# Tuning a nanobody against an Acinetobacter protein

The starting design is a 125-residue nanobody that lays its three binding loops, CDR1 to CDR3, across the strands of its target, a gamma-butyrobetaine hydroxylase-like N-terminal domain-containing protein from Acinetobacter.

Target: MQVKPSDIQFDTEHNLIHFVWENEKTVTLSHDQLRQSCPCAFCRYNKIKKLPVTLVEHVHVVELNSQGYGAQICFSDGHDKGIFPWIYIKNMS

Starting binder: EVQLVESGGGVVQPGRSLRLSCAASGFTFSRRSVHWVRQAPGKGLEWIGNIYLYDRTNYNPSLKSLVTISRDDSTNTLYLQMNSLRAEDTAIYYCARFGPGEVYGPGSIRGLAYWGKGTLVTVSS

Computed backbone of the complex, before any changes:
């Protein structure tokens, strides 16, 4: 169900992250895609209230911490409260 | 069991080239990234670069012009080609791989859990 990728690979030239599962498709996402899709309570509140989104350009992932069912993703703008379930990431492509 | 074994180190004159090898067992390269890291005397660990899907590579920007990483999936061997070697390139060179459930980051060594013993390169006149 929420199977952890076997590897997570940073493509720094194109600012992409590859989430690799054994014998399955690879999901490739940009840092901006991840930031815009952050499922934390604050980001979810803004989306539900349809508040204007301040575009945070050139944000990048500083660190990704595996949390069993998903990943805490830490962004260069200081945003680090989102836990991305692996199934959520897999469905973003 | 995951094992990484570096070889090809030795004493080399400044300006010369050297190719290091890393033989991997217990996993296949085809869908995993593998990294080169070095440690010069009295210094911390320095990430050199990695190779990942479709033989794509990332390099430490300060070393990009001096090194080339490649691999041979049929022999499960990773290579580091180093050119125009200088005295400051004297170091122990390691190959390494991320472990399960670990921290990940671009150019980061923090999540590297499987390491070889290293191979010493000495650049000396």
């Amino acid at each position: 169900m929420q199977v952890k990728p076997s590897d997570i690979q940073f493509d720094t030239e194109h600012n992409l992250i590859h989430f690799v599962w054994e014998n399955e498709k690879t999901v490739t996402l940009s840092h901006d895609q991840l930031r815009q899709s952050c499922p934390c309570a604050f980001c979810r509140y803004n989306k539900i209230k349809k508040l204007p989104v301040t575009l945070v350009e050139h944000v990048h992932v500083v660190e990704l911490n595996s949390q069993g069912y998903g990943a805490q993703i830490c962004f260069s703008d200081g945003h680090d409260k989102g836990i991305f379930p692996w199934i959520y990431i897999k469905n973003m492509s | 069991e995951v094992q990484l074994v570096e070889s090809g180190g030795g004493v080399v004159q400044p300006g010369r080239s050297l190719r290091l090898s890393c033989a991997a067992s217990g996993f296949t390269f085809s869908r995993r990234s593998v990294h080169w890291v070095r440690q010069a005397p009295g210094k911390g660990l320095e990430w050199i670069g990695n190779i990942y899907l479709y033989d794509r590579t990332n390099y430490n920007p300060s070393l990009k012009s001096l090194v080339t990483i490649s691999r041979d999936d049929s022999t499960n061997t990773l290579y580091l080609q180093m050119n125009s070697l200088r005295a400051e390139d004297t170091a122990i060179y390691y190959c390494a791989r991320f472990g399960p459930g670990e921290v990940y980051g671009p150019g980061s060594i923090r999540g590297l859990a499987y390491w070889g013993k290293g191979t010493l390169v000495t650049v000396s006149s």

CDR1 and CDR2 cover the target strand around Gln9 and its neighbour around Val20, while CDR3 pairs backbones with target Leu64. Numbering runs sequentially along each chain, and residues not marked as the target's are the binder's.

All structures are computed, and every outcome comes from comparing predicted interfaces, not from measurement. Each candidate mutates the best design so far, called the template.

## CDR3 and its surroundings

Problem: Arg56 grazes target Asp11 and His18, and Gly105 grazes target Phe10 and Val62. What happens to affinity with R56I and G105F?

Solution: Predicted affinity falls, and the template stays. The candidate finds no reliable pose, so contacts cannot show which mutation is responsible.

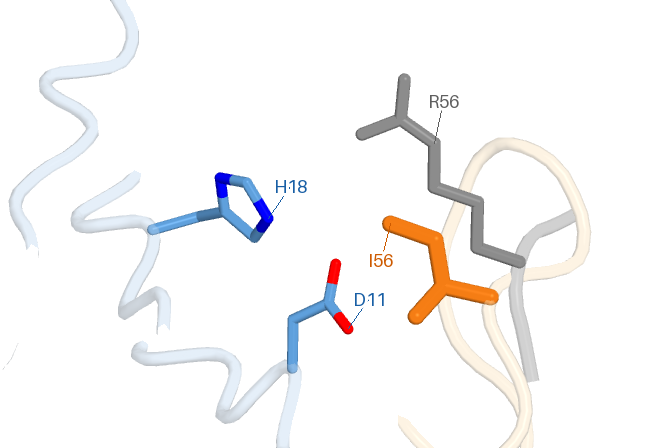
R56I beside target Asp11 and His18, with the old side chain gray, the new one orange and target residues blue. Here and below, any dashes link polar atoms that lie close in one sampled model; the text goes by what most predictions agree on, which may be fewer bonds.

Problem: Pro106 rests against target Phe10. Which word describes the predicted effect of P106V?

Solution: Improvement. Val106 keeps that contact and adds target Thr12, perhaps because the loop settles differently without proline's ring. This becomes the template.

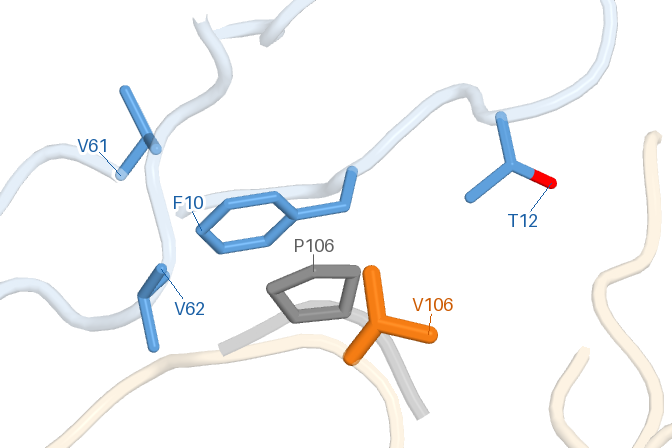
P106V near target Phe10, Thr12 and Val62.

Problem: Gly105 only brushes target Phe10 and Val62. Is binding better after G105T, or not?

Solution: Not better; predicted binding is about unchanged. Thr105 meets target Glu63 while Leu53 leaves target His18, possibly an even trade. The template keeps glycine.

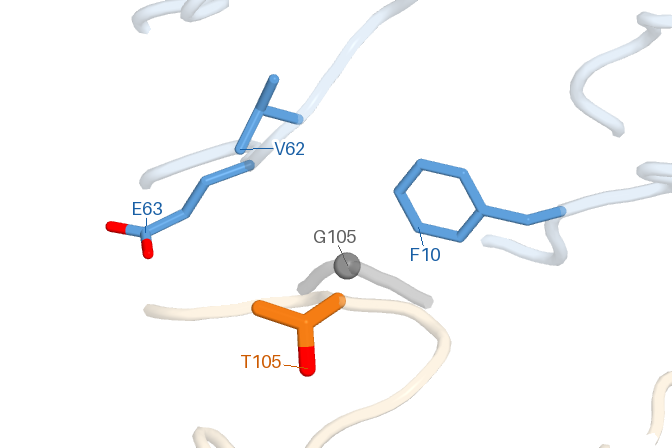
G105T near target Phe10, Val62 and Glu63.

Problem: Gly107 makes no lasting target contact. Is G107Y better, worse or the same as the template?

Solution: Worse, in the prediction, so it is dropped. Tyrosine finds no steady partner either, and the contacts leave the decline unexplained.

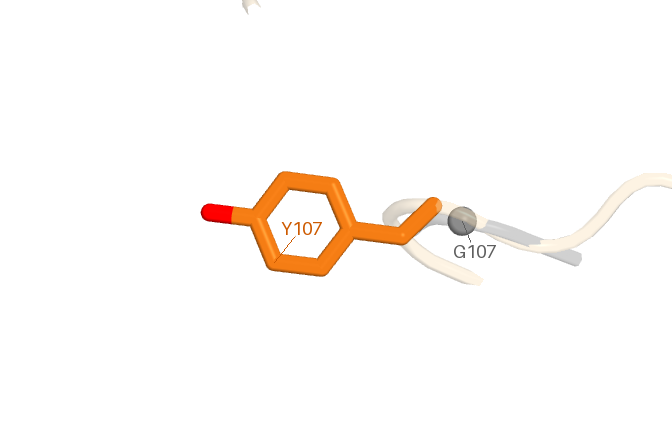
G107Y, with no target residue close enough to draw.

Problem: Val103 leans on target Glu63. What verdict does V103P earn?

Solution: Unfavourable; modelled binding goes down, and valine stays. Proline keeps the contact, but neighbouring Glu102 loses its backbone hydrogen bond to target Ser66, suggesting that the ring constrains the loop awkwardly.

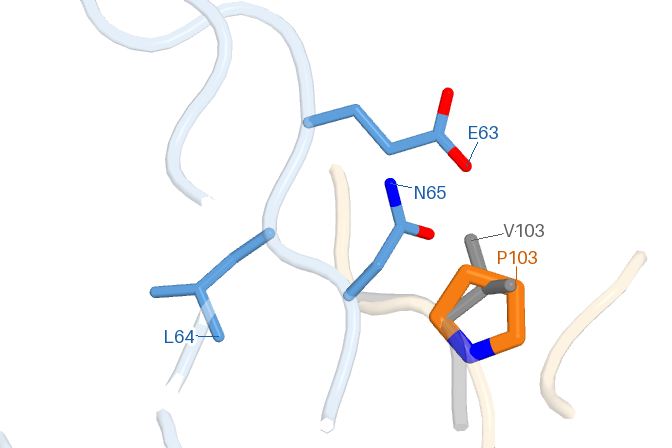
V103P beside target Glu63, Leu64 and Asn65.

## The strand beneath CDR1 and CDR2

Problem: Tyr52 covers target Gln9, Phe10, Asp11 and His18, hydrogen-bonding to the aspartate. Arg56 now forms a salt bridge with that aspartate and touches target His14. Is the Y52S and R56I candidate predicted to bind more strongly?

Solution: No, it appears to bind more weakly and is discarded. Ser52 reaches only target Gln9, and Ile56 meets target Asp11 without pairing its charge. Lost coverage and lost polar bonds may both matter.

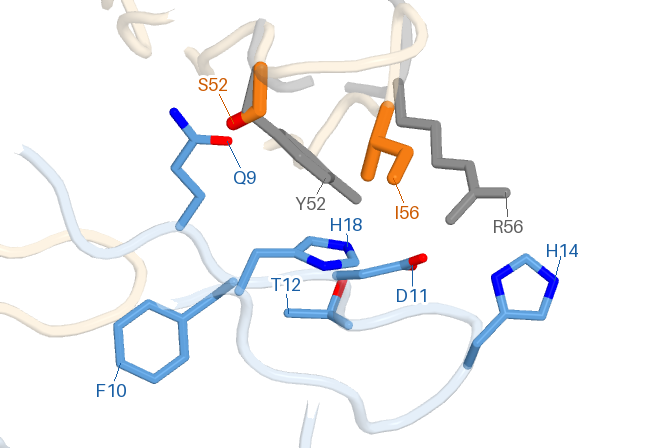
Y52S and R56I around target Gln9, Asp11, His14 and His18.

Problem: Ser33 hydrogen-bonds to target Asp7 through backbone and side chain and touches target Gln9. The Pro100 backbone bonds to target Lys4. What happens to affinity with S33Y and P100Y?

Solution: Predicted affinity falls sharply, and neither is kept. No dependable pose emerges. Tyrosine may be too large for serine's place against the strand, though either mutation could be responsible.

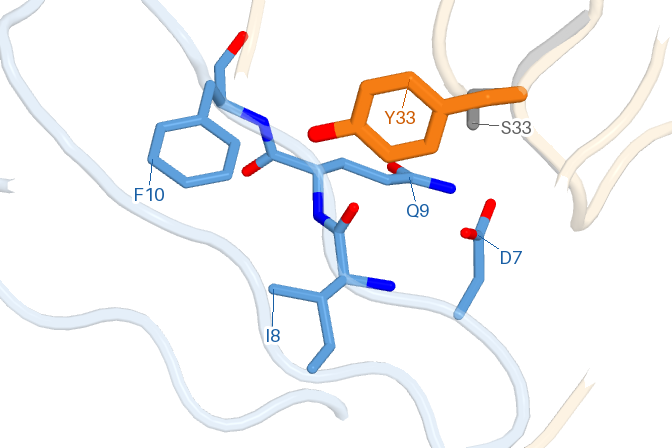
S33Y laid onto the template's pose, beside target Asp7 through Phe10.

Problem: Thr28 skims target Glu22. Leu53 lies against target Gln9 and His18, its backbone bonded to the glutamine. What is the predicted consequence of T28S with L53I?

Solution: Decline. Ser28 has no steady partner, and Ile53 retains leucine's contacts, leaving no clear cause. The template stands.

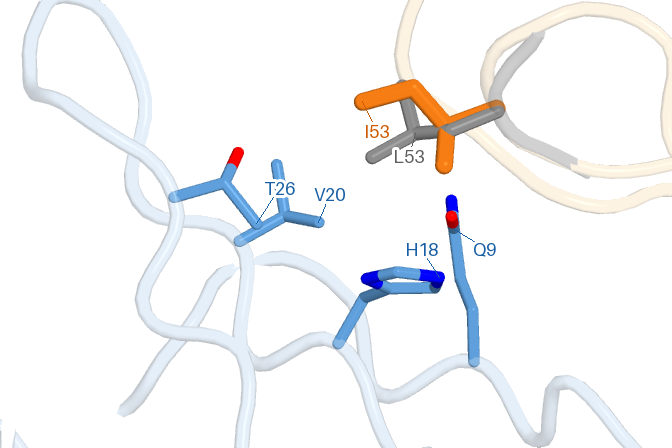
L53I among target Gln9, His18, Val20 and Thr26.

Problem: Leu53 starts from the same contacts with target Gln9 and His18. Is binding better after L53I alone?

Solution: No, it is predicted to be worse, so leucine stays. Ile53 holds those contacts, but Ser33 no longer nestles against target Gln9. Isoleucine branches nearer the backbone, which may disturb the local fit.

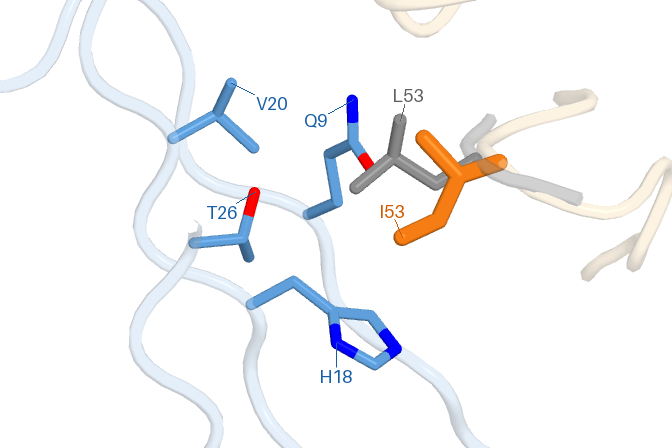
L53I alone, with target Gln9, His18, Val20 and Thr26.

Problem: Arg32 lies along target Ser6 and Asp7, bonding to the serine's backbone. Is R32Y better, worse or the same?

Solution: Better, as modelled, and it joins the template. Tyr32 covers the same residues and hydrogen-bonds to target Ser6 and Glu22. CDR3 also trades contacts, with Gly101 gaining bonds to target Pro5 and Ser66 as Glu102 loses its own, so the benefit may be partly indirect.

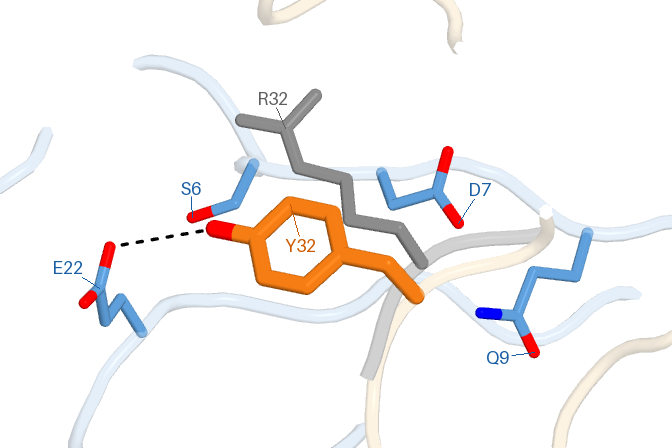
R32Y near target Ser6, Asp7 and Glu22.

Problem: Arg56 pairs with target Asp11 and hydrogen-bonds to target His14, while Phe98 just reaches target Asp7. What is the verdict on R56H with F98Q?

Solution: Neutral; predicted binding is essentially flat, and the template holds. Both new side chains touch the target only lightly. Gains elsewhere, including Glu102's backbone bond to target Ser66, may offset the lost salt bridge.

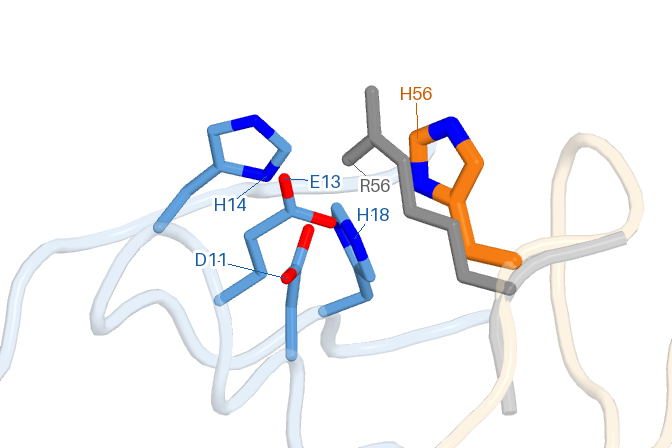
R56H near target Asp11, His14 and His18.

Problem: Tyr52 hydrogen-bonds to target Asp11 and the backbone of target Thr12, and Val106 touches target Phe10. Is Y52F with V106P predicted to bind more strongly?

Solution: Yes, it appears to, and both enter the template. Phe52 gives up those bonds but still covers target Gln9, Asp11 and His18, suggesting that the ring matters more than the hydroxyl. Pro106 sits on target Phe10. Valine was favoured there earlier, but the surroundings have changed, so neither mutation can take sole credit.

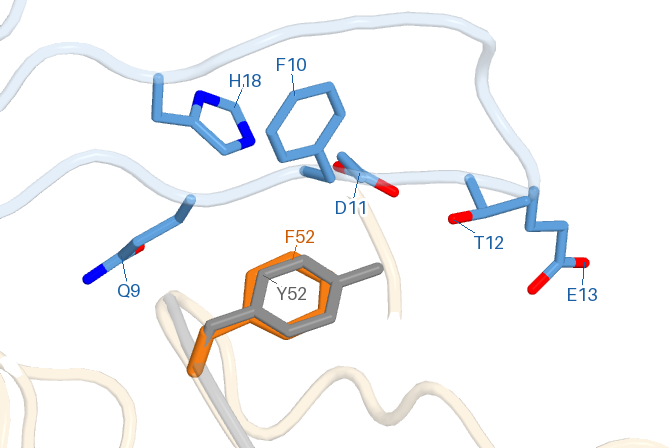
Y52F over target Gln9, Asp11, Thr12 and His18.

## CDR3 along the target's strand edge

Problem: Gly105 still makes only glancing contact with target Phe10 and Val62. What happens to affinity when G105T enters this template?

Solution: Computed affinity holds about steady, so glycine remains. Thr105 and Val103 gain target Glu63, but Val103 leaves target Ile8 and Phe10, apparently redistributing contact without improving it.

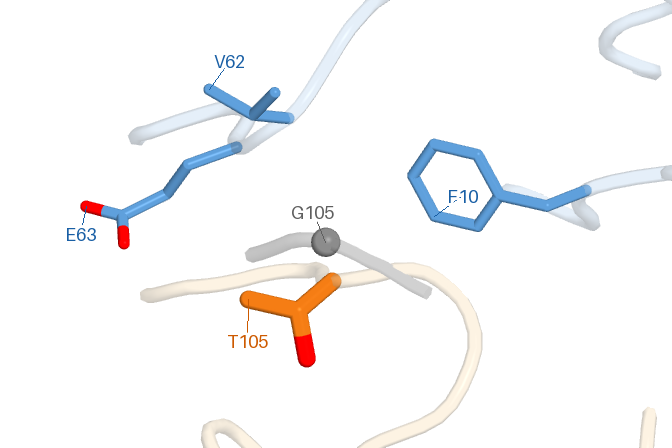
G105T beside target Phe10, Val62 and Glu63.

Problem: Tyr32 covers target Ser6, Asp7 and Glu22, bonding to the last, and Gly101 shares a backbone bond with target Pro5. Which word sums up the predicted effect of Y32N with G101P?

Solution: None. Asn32 makes only faint contacts and Pro101 no steady ones, but a new salt bridge from Glu102 to target Lys4 and broader Leu53 packing may compensate. The template is unchanged.

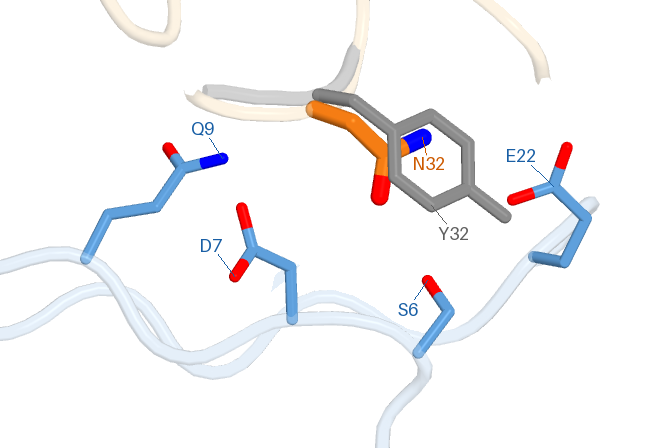
Y32N near target Ser6, Asp7, Gln9 and Glu22.

Problem: Glu102 hardly reaches target Ser66, and Gly105 skims target Phe10 and Val62. Is binding better after E102G with G105T, or not?

Solution: Better, yes, by prediction, and both carry forward. Gly102 forms a backbone hydrogen bond with target Ser66, and Thr105 meets target Glu63. Because G105T alone is neutral on this template, E102G appears to make the difference, perhaps with threonine's help. Glycine's flexibility may ease pairing with the strand.

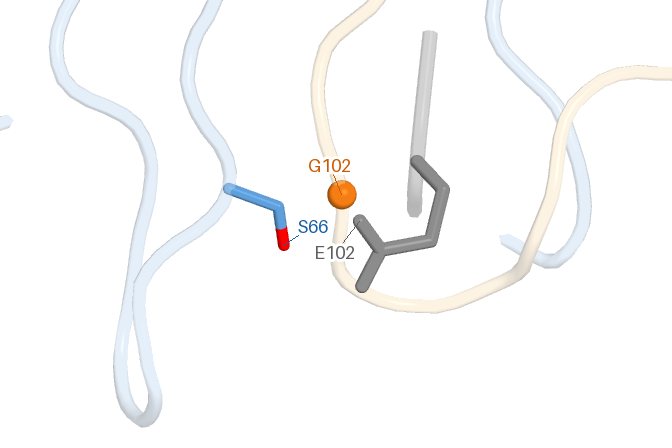
E102G beside target Ser66.

## Polar contacts from CDR2 and CDR1

Problem: Asn58 hydrogen-bonds to the backbones of target Phe10 and Thr12, and to that threonine's side chain. Is N58G better, worse or the same?

Solution: About the same, as computed, and asparagine stays. Gly58 has no lasting contact, so those bonds may be worth little more than the bonds to water they replace.

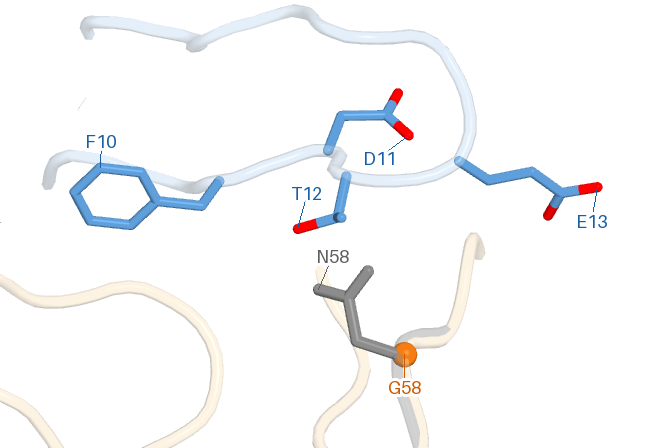
N58G near target Phe10 through Glu13.

Problem: Arg31 lies across target Val20 and hydrogen-bonds to target Thr26 and the backbones of target Trp21 and Glu24. Its own backbone bonds to target Gln9. What verdict does R31Y earn?

Solution: Strongly unfavourable; predicted binding drops steeply, and arginine stays. The pose shifts, Tyr31 merely grazes target Gln9, and Tyr32 and Leu53 lose contacts too. Arginine's long side chain, with several hydrogen-bond donors, probably anchors the loop in a way tyrosine cannot.

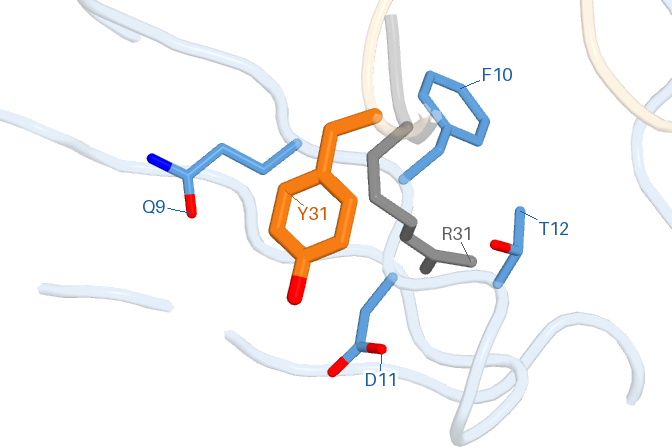
R31Y, with the old binder laid onto the new pose, near target Gln9 through Thr12.

## The whole interface

The best design carries R32Y, Y52F, E102G and G105T, and is predicted to bind far better than the start.

Final binder: EVQLVESGGGVVQPGRSLRLSCAASGFTFSRYSVHWVRQAPGKGLEWIGNIFLYDRTNYNPSLKSLVTISRDDSTNTLYLQMNSLRAEDTAIYYCARFGPGGVYTPGSIRGLAYWGKGTLVTVSS

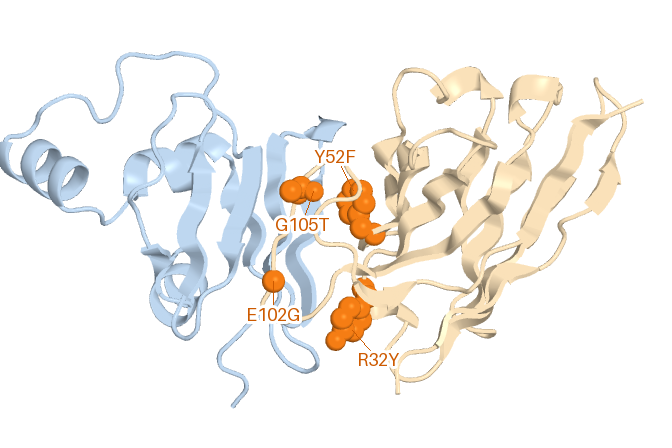
The final complex, target pale blue and binder pale orange, with side chains that differ from the start as orange spheres.

In CDR1, the predictions favour arginine at 31 to bond with the target's backbone, tyrosine over arginine at 32, and probably a small polar residue like Ser33 against target Asp7. In CDR2, they favour an aromatic ring at 52, with no need for a hydroxyl, and leucine at 53. The polar contacts of Arg56 and Asn58 look more negotiable.

In CDR3, the favoured design pairs backbones through Gly102 and Tyr104 with target Ser66 and Leu64. Tyr104, never mutated here, also covers target Ile8 and Phe10, while a compact proline or valine suits 106.

The predictions argue against tyrosine at 31 or 107, isoleucine at 53 and proline at 103. Large aromatics at 33, 100 and 105 also look risky, although they are tested only in combinations.